Interviewer: The target is bacterial Ferredoxin-1: MMSTCTQAPGVITPVIDRNRCDGKADCVDVCPYNVFELGILPPEQRAGLKLMAQVKGTLNGWKQSFTVHAEACQACGLCVATCPEKAIRLTRA

The starting minibinder is: PPPDELIAANLEALLRAKAGGSEAEDRIAEVLEFMSDRHLDILDEFIKRNPEYANSPIGRKLREVRRRRRSQ

In silico complex, binder last:
């Protein structure tokens, strides 16, 4: 297999709980390293969500936050602190 | 990279928020063990400027994490 991505440093990155996230922009706005962007959850990922998350997704257009630059994360904790849905945790990659 | 002042300003805004500041304290305390030494230094300077946080969940956790890292 050819490597098609930058090697992840052994660092801490945010992980978004798809059942909790409902596409609020607080993490996008607070992150000083521009780790997050809003987007639309792909249809193939929707059926795996818990029932209430599917209901919320249907009502709000499947908006979610995505870690588009996870490699830029410096583990400052601001995204975890700001998320009103408590959808973000930090993990070792 | 963003300057320390931006990170500190965002931290202060979250902690002083009328509706969520206490919850933000607990959330930051929960992730303190993952923070880099640079971010711990920023938080330490914040507490020096705002001593009311020294005995808060953030202040207590910061001292705990610093102690653990010192013993490496």
């Amino acid at each position: 297999m050819m490597s098609t991505c930058t090697q992840a440093p052994g660092v801490i990155t945010p992980v978004i709980d798809r059942n909790r996230c409902d596409g609020k922009a607080d993490c996008v706005d607070v992150c000083p390293y521009n780790v997050f962007e809003l987007g639309i959850l792909p249809p193939e990922q929707r059926a795996g969500l818990k029932l209430m998350a599917q209901v919320k997704g249907t009502l709000n257009g499947w908006k979610q936050s995505f870690t588009v630059h996870a490699e830029a994360c410096q583990a400052c904790g601001l995204c975890v602190a700001t998320c009103p849905e408590k959808a973000i945790r930090l993990t070792r990659a | 990279p963003p300057p320390d002042e931006l990170i500190a300003a965002n931290l202060e805004a979250l902690l002083r928020a009328k509706a969520g500041g206490s919850e933000a304290e607990d959330r930051i305390a929960e992730v303190l063990e993952f923070m880099s030494d640079r971010h711990l230094d920023i938080l330490d300077e914040f507490i020096k400027r705002n001593p009311e946080y020294a005995n808060s969940p953030i202040g207590r956790k910061l001292r705990e994490v610093r102690r653990r890292r010192r013993s490496q």

Designer: All structures here are computed, and every verdict on binding comes from a prediction of the interface rather than a measurement.

Interviewer: Binder R27, in helix 2, hydrogen-bonds to the target's V80 backbone and touches V80, A81 and K86. Does R to Y at position 27 reduce predicted affinity?

Designer: Yes, predicted affinity drops. The mutant has no reliable pose, but a rigid ring may be a poor substitute for arginine's flexible reach.

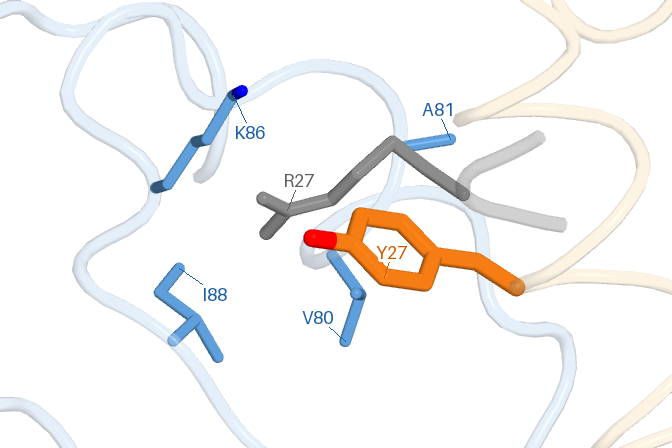
R to Y at position 27, with the old side chain gray, the new one orange, and target V80, A81, K86 and I88 blue. Dashes in these pictures mark polar contacts in a single prediction; only those that persist from model to model count as bonds in the text.

Interviewer: Binder M35, in a loop, rests against target C76. Would M to E at position 35 improve our design?

Designer: No, it's a predicted setback, and the binder's placement is uncertain. A carboxylate probably suits this spot less than nonpolar methionine does.

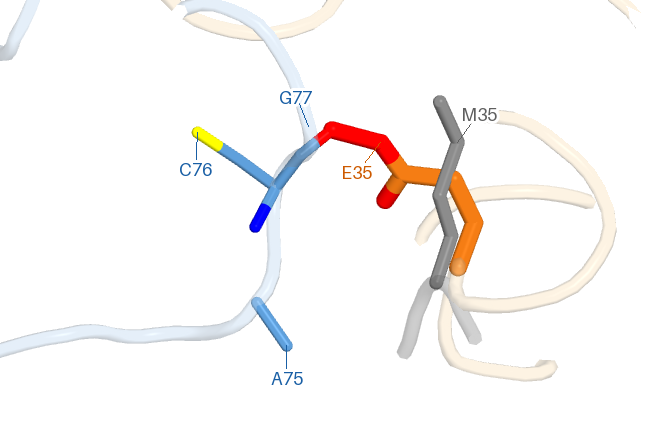
M to E at position 35, beside target A75, C76 and G77.

Interviewer: Binder N10, in helix 1, touches target V30 and L78 and hydrogen-bonds to the V30 backbone. With N to T at position 10, is the modelled complex more or less stable?

Designer: About equally stable in the prediction, so N10 stays. Threonine touches both residues without the hydrogen bond, suggesting that bond is dispensable here.

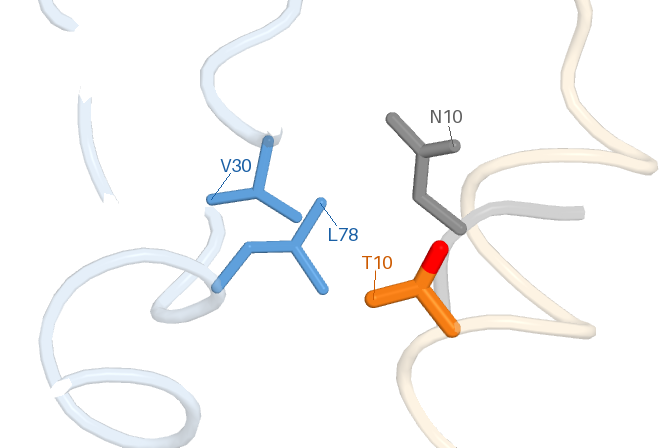
N to T at position 10, beside target V30 and L78.

Interviewer: Binder loop residue S36 only grazes target Q74. How would you sort S to Q at position 36: stronger, weaker or unchanged predicted binding?

Designer: Stronger predicted binding, making this the best design so far. Glutamine hydrogen-bonds to both the backbone and side chain of target Q74, probably thanks to its longer reach. Binder N10 and H39 lose hydrogen bonds, while I7 gains contact with target C76 and L78.

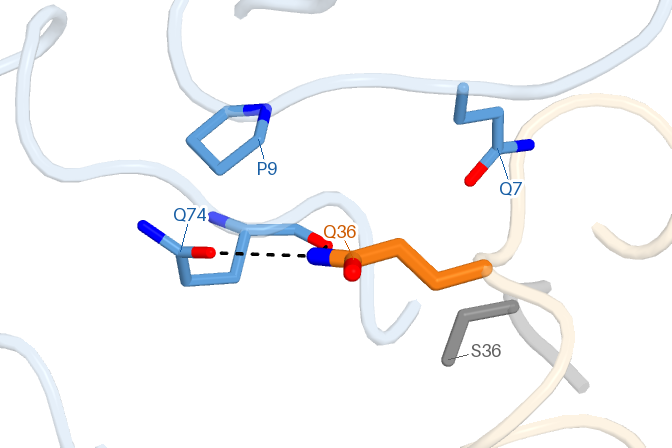
S to Q at position 36, beside target Q7, P9 and Q74.

Interviewer: Binder V31, in helix 2, sits against target G77, V80 and L90. Does V to I at position 31 help, hurt or make no difference?

Designer: It's predicted to hurt badly. No dependable pose emerges, though the site may simply lack room for another carbon.

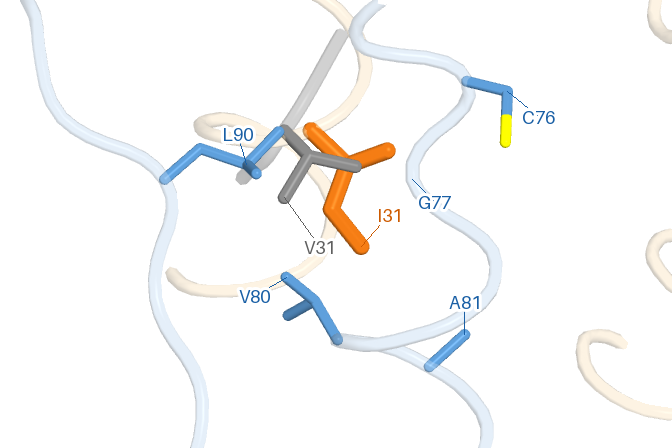
V to I at position 31, near target G77, V80 and L90.

Interviewer: Binder H39, in helix 3, contacts target C76. With H to N at position 39, is binding expected to be better or worse than for the best design so far?

Designer: Much worse, by prediction, with no clear docking arrangement. Asparagine may be too small to replace the ring's packing.

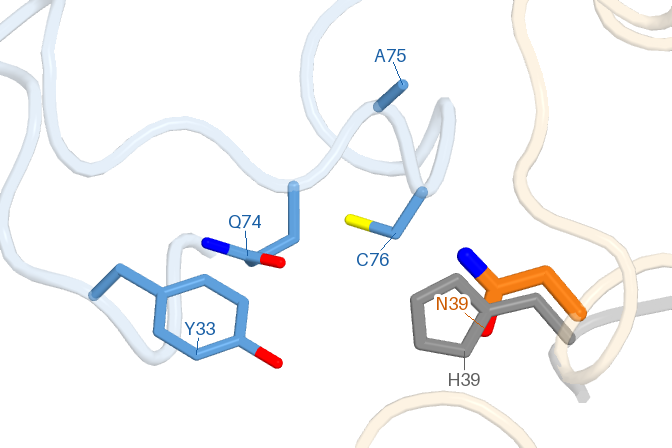
H to N at position 39, near target Y33, Q74 and C76.

Interviewer: Binder R27 now leans on target A81 and K86. Does R to K at position 27 lower computed affinity?

Designer: Yes, computed affinity falls sharply, and the new contacts can't be assigned. Since lysine is also positive, arginine's length or broad guanidinium group probably matters beyond its charge.

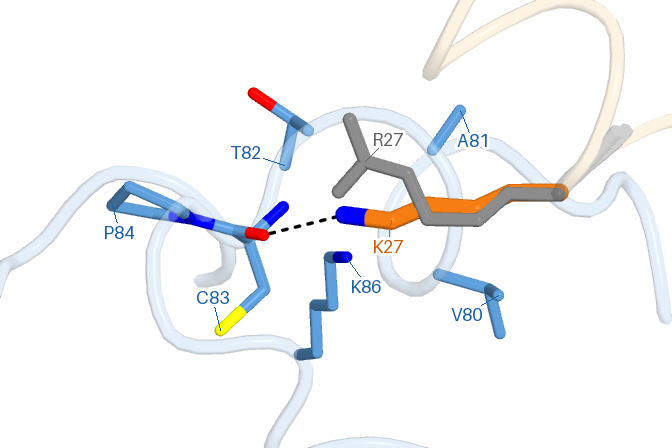
R to K at position 27, near target V80, A81 and K86.

Interviewer: Binder I28, in helix 2, touches target A81. Would adopting I to M at position 28 be an improvement?

Designer: No, the prediction is a step back. Methionine keeps target A81 and adds G77, so the contacts don't explain the loss.

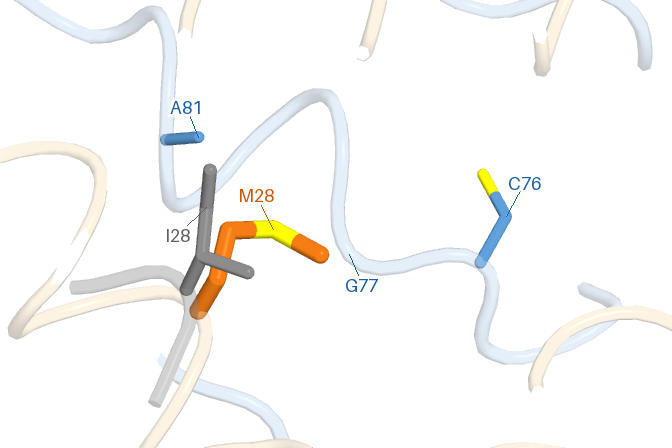
I to M at position 28, beside target C76, G77 and A81.

Interviewer: Binder R38, in helix 3, just brushes target Y33 and Q74. Would R to N at position 38 make the modelled complex more or less stable?

Designer: Less stable, as modelled. Asparagine makes no lasting target contact, binder M35 loses target C76, and binder Q36 loses its bond to the target's Q74 backbone. Arginine may help position that neighboring loop.

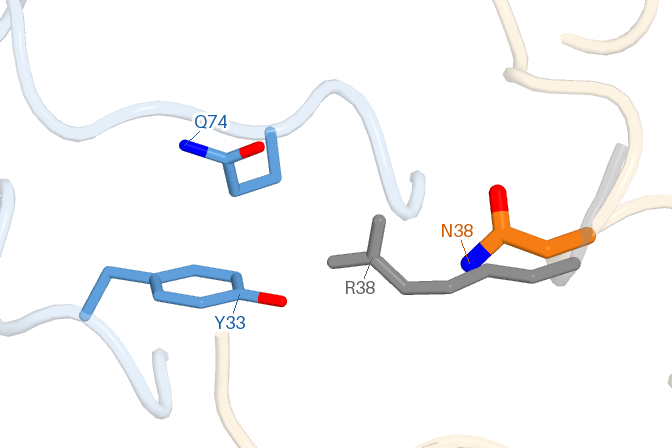
R to N at position 38, with target Y33 and Q74.

Interviewer: Binder N10 now touches target V30 and L78 without a hydrogen bond. Where does N to R at position 10 fall: stronger, weaker or unchanged in predicted binding?

Designer: It's predicted to be stronger and is carried forward. Arginine keeps both contacts and restores the bond to the target's V30 backbone, while binder I28 gains target G77. Arginine's long stem probably packs while its tip donates the bond.

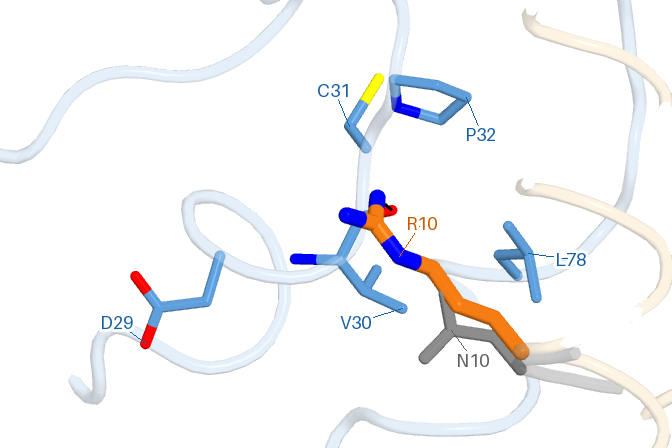
N to R at position 10, near target D29, V30 and L78.

Interviewer: R to I at position 10 replaces that arginine, with its packing and its bond to target V30. Helpful, harmful or neutral?

Designer: Very harmful in the prediction, leaving no trustworthy pose. Unlike asparagine, threonine and arginine, isoleucine has no polar side-chain group, which may matter beside the target's backbone.

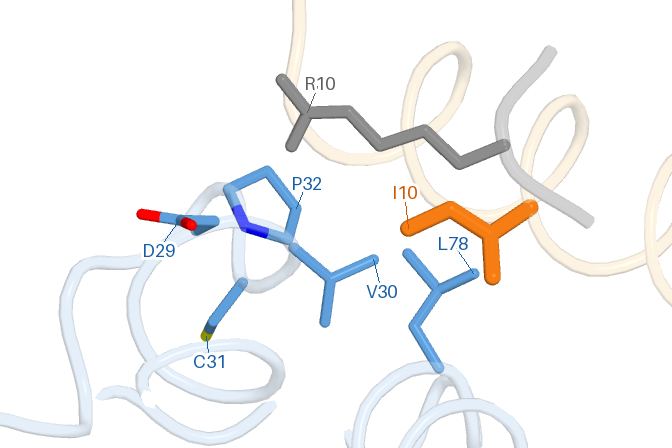
R to I at position 10, laid onto the earlier design's pose near target V30 and L78.

Interviewer: Binder I28 now meets target G77 and A81. Would I to Y at position 28 give better or worse predicted binding?

Designer: Neither; predicted binding is about the same, so I28 stays. Tyrosine keeps those contacts, adds target C76 and L78, and hydrogen-bonds to the C76 backbone. Binder R10, R27 and H39 lose some packing, which may cancel the gains.

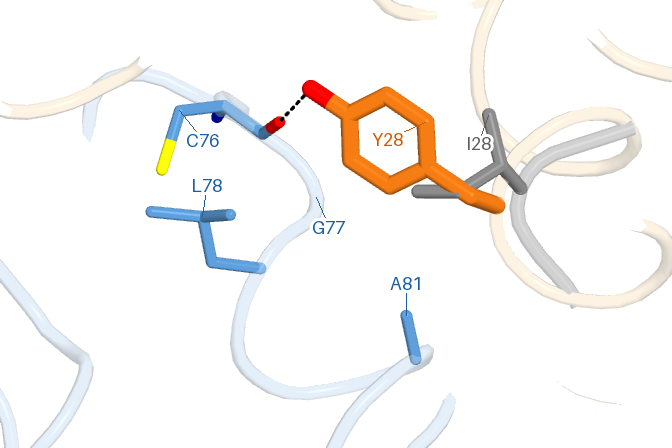
I to Y at position 28, beside target C76, G77, L78 and A81.

Interviewer: Binder M35 now only skims target A75 and C76. In this setting, does M to E at position 35 reduce expected affinity?

Designer: Yes, expected affinity decreases again. Glutamate finds no consistent partner, and binder Q36 loses its bond to the target's Q74 side chain. The charge may unsettle the loop.

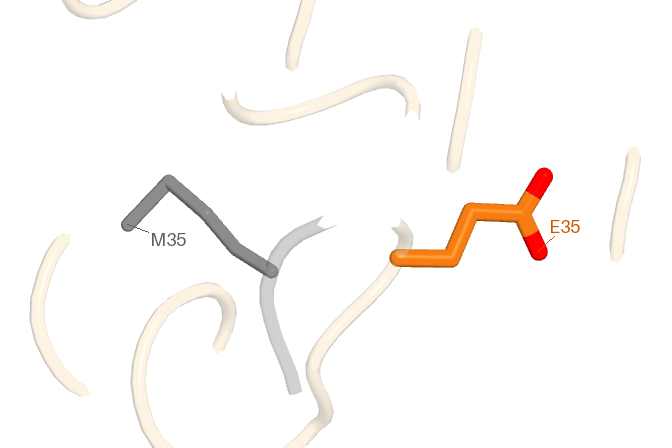
M to E at position 35, with the old binder laid onto the new pose and no target residue near enough to draw.

Interviewer: Would I to S at position 28, replacing the isoleucine against target G77 and A81, improve on the best design so far?

Designer: No, it's a large predicted setback, with no credible pose. Serine is probably too small and polar to cover this patch.

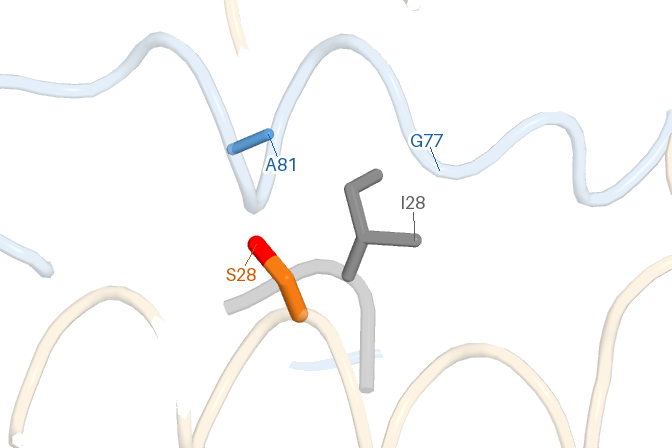
I to S at position 28, beside target G77 and A81.

Interviewer: Binder I7, in helix 1, contacts target P32, Y33, C76 and L78. Does I to V at position 7 make the computed complex more or less stable?

Designer: It's computed to be more stable, so the mutation is kept. Valine touches only target Y33 and C76, but binder D4 and R38 gain hydrogen bonds to target Y33 and Q74, respectively. The smaller side chain may let the helices settle more favorably.

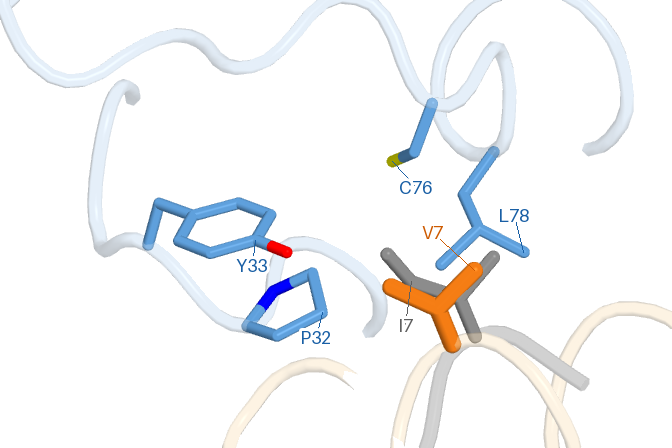
I to V at position 7, beside target P32, Y33, C76 and L78.

Interviewer: Binder L6, also in helix 1, lies against target P32. Is L to F at position 6 predicted to strengthen binding, weaken it or change nothing?

Designer: It greatly weakens predicted binding. Phenylalanine still touches target P32, but binder D4, L14 and F34 lose their links to target Y33, A81 and R92, respectively. The bulkier ring may shift the whole binder.

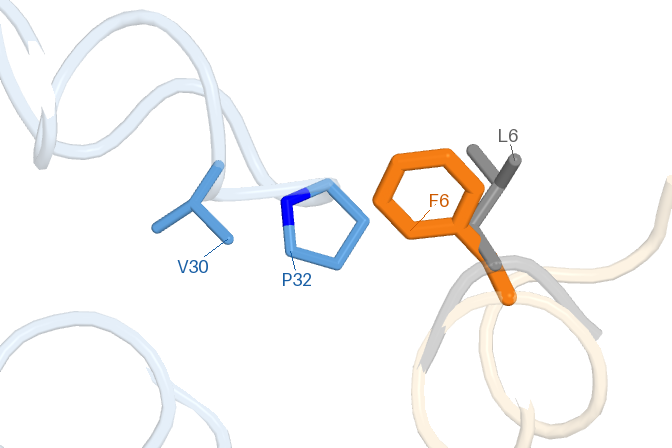
L to F at position 6, beside target V30 and P32.

Interviewer: Which design is best overall?

Designer: The one combining I to V at position 7, N to R at position 10 and S to Q at position 36. Its interface is confidently predicted, and it ranks far above the start: PPPDELVAARLEALLRAKAGGSEAEDRIAEVLEFMQDRHLDILDEFIKRNPEYANSPIGRKLREVRRRRRSQ

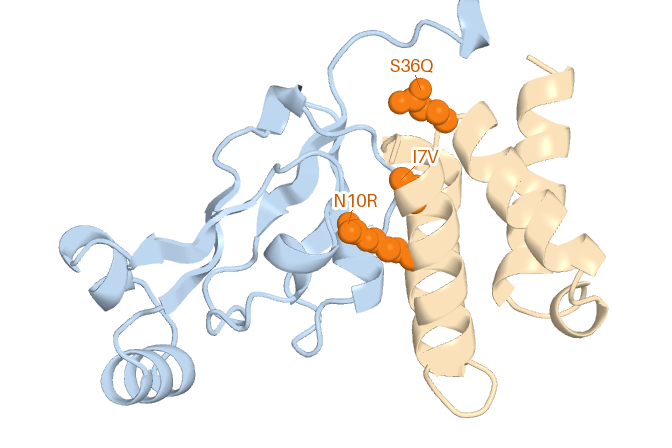
The final complex, with the target pale blue, the binder pale orange and side chains that differ from the start as orange spheres.

Interviewer: What does this target want from a binder?

Designer: The predictions favor closely fitted nonpolar packing. In helix 1, binder L6 and V7 cover target P32, Y33 and C76, while binder L11 and L14 cover target L78, A81 and T82. In helix 2, binder V31 and F34 cover target I12, V80, L90 and R92, and position 28 does best with isoleucine or tyrosine against target A81.

Around that packing, they favor polar side chains with reach: binder R10 at the target's V30 backbone, binder Q36 and R38 at target Q74, binder R27 over target V80 and A81, and binder H39 at target Y33 and C76.

They disfavor extra bulk at binder positions 6, 7 and 31, isoleucine at 10, lysine or tyrosine at 27, serine or methionine at 28, glutamate at 35, and asparagine at 38 or 39. Even conservative mutations can be costly, and added contacts don't guarantee better predicted binding.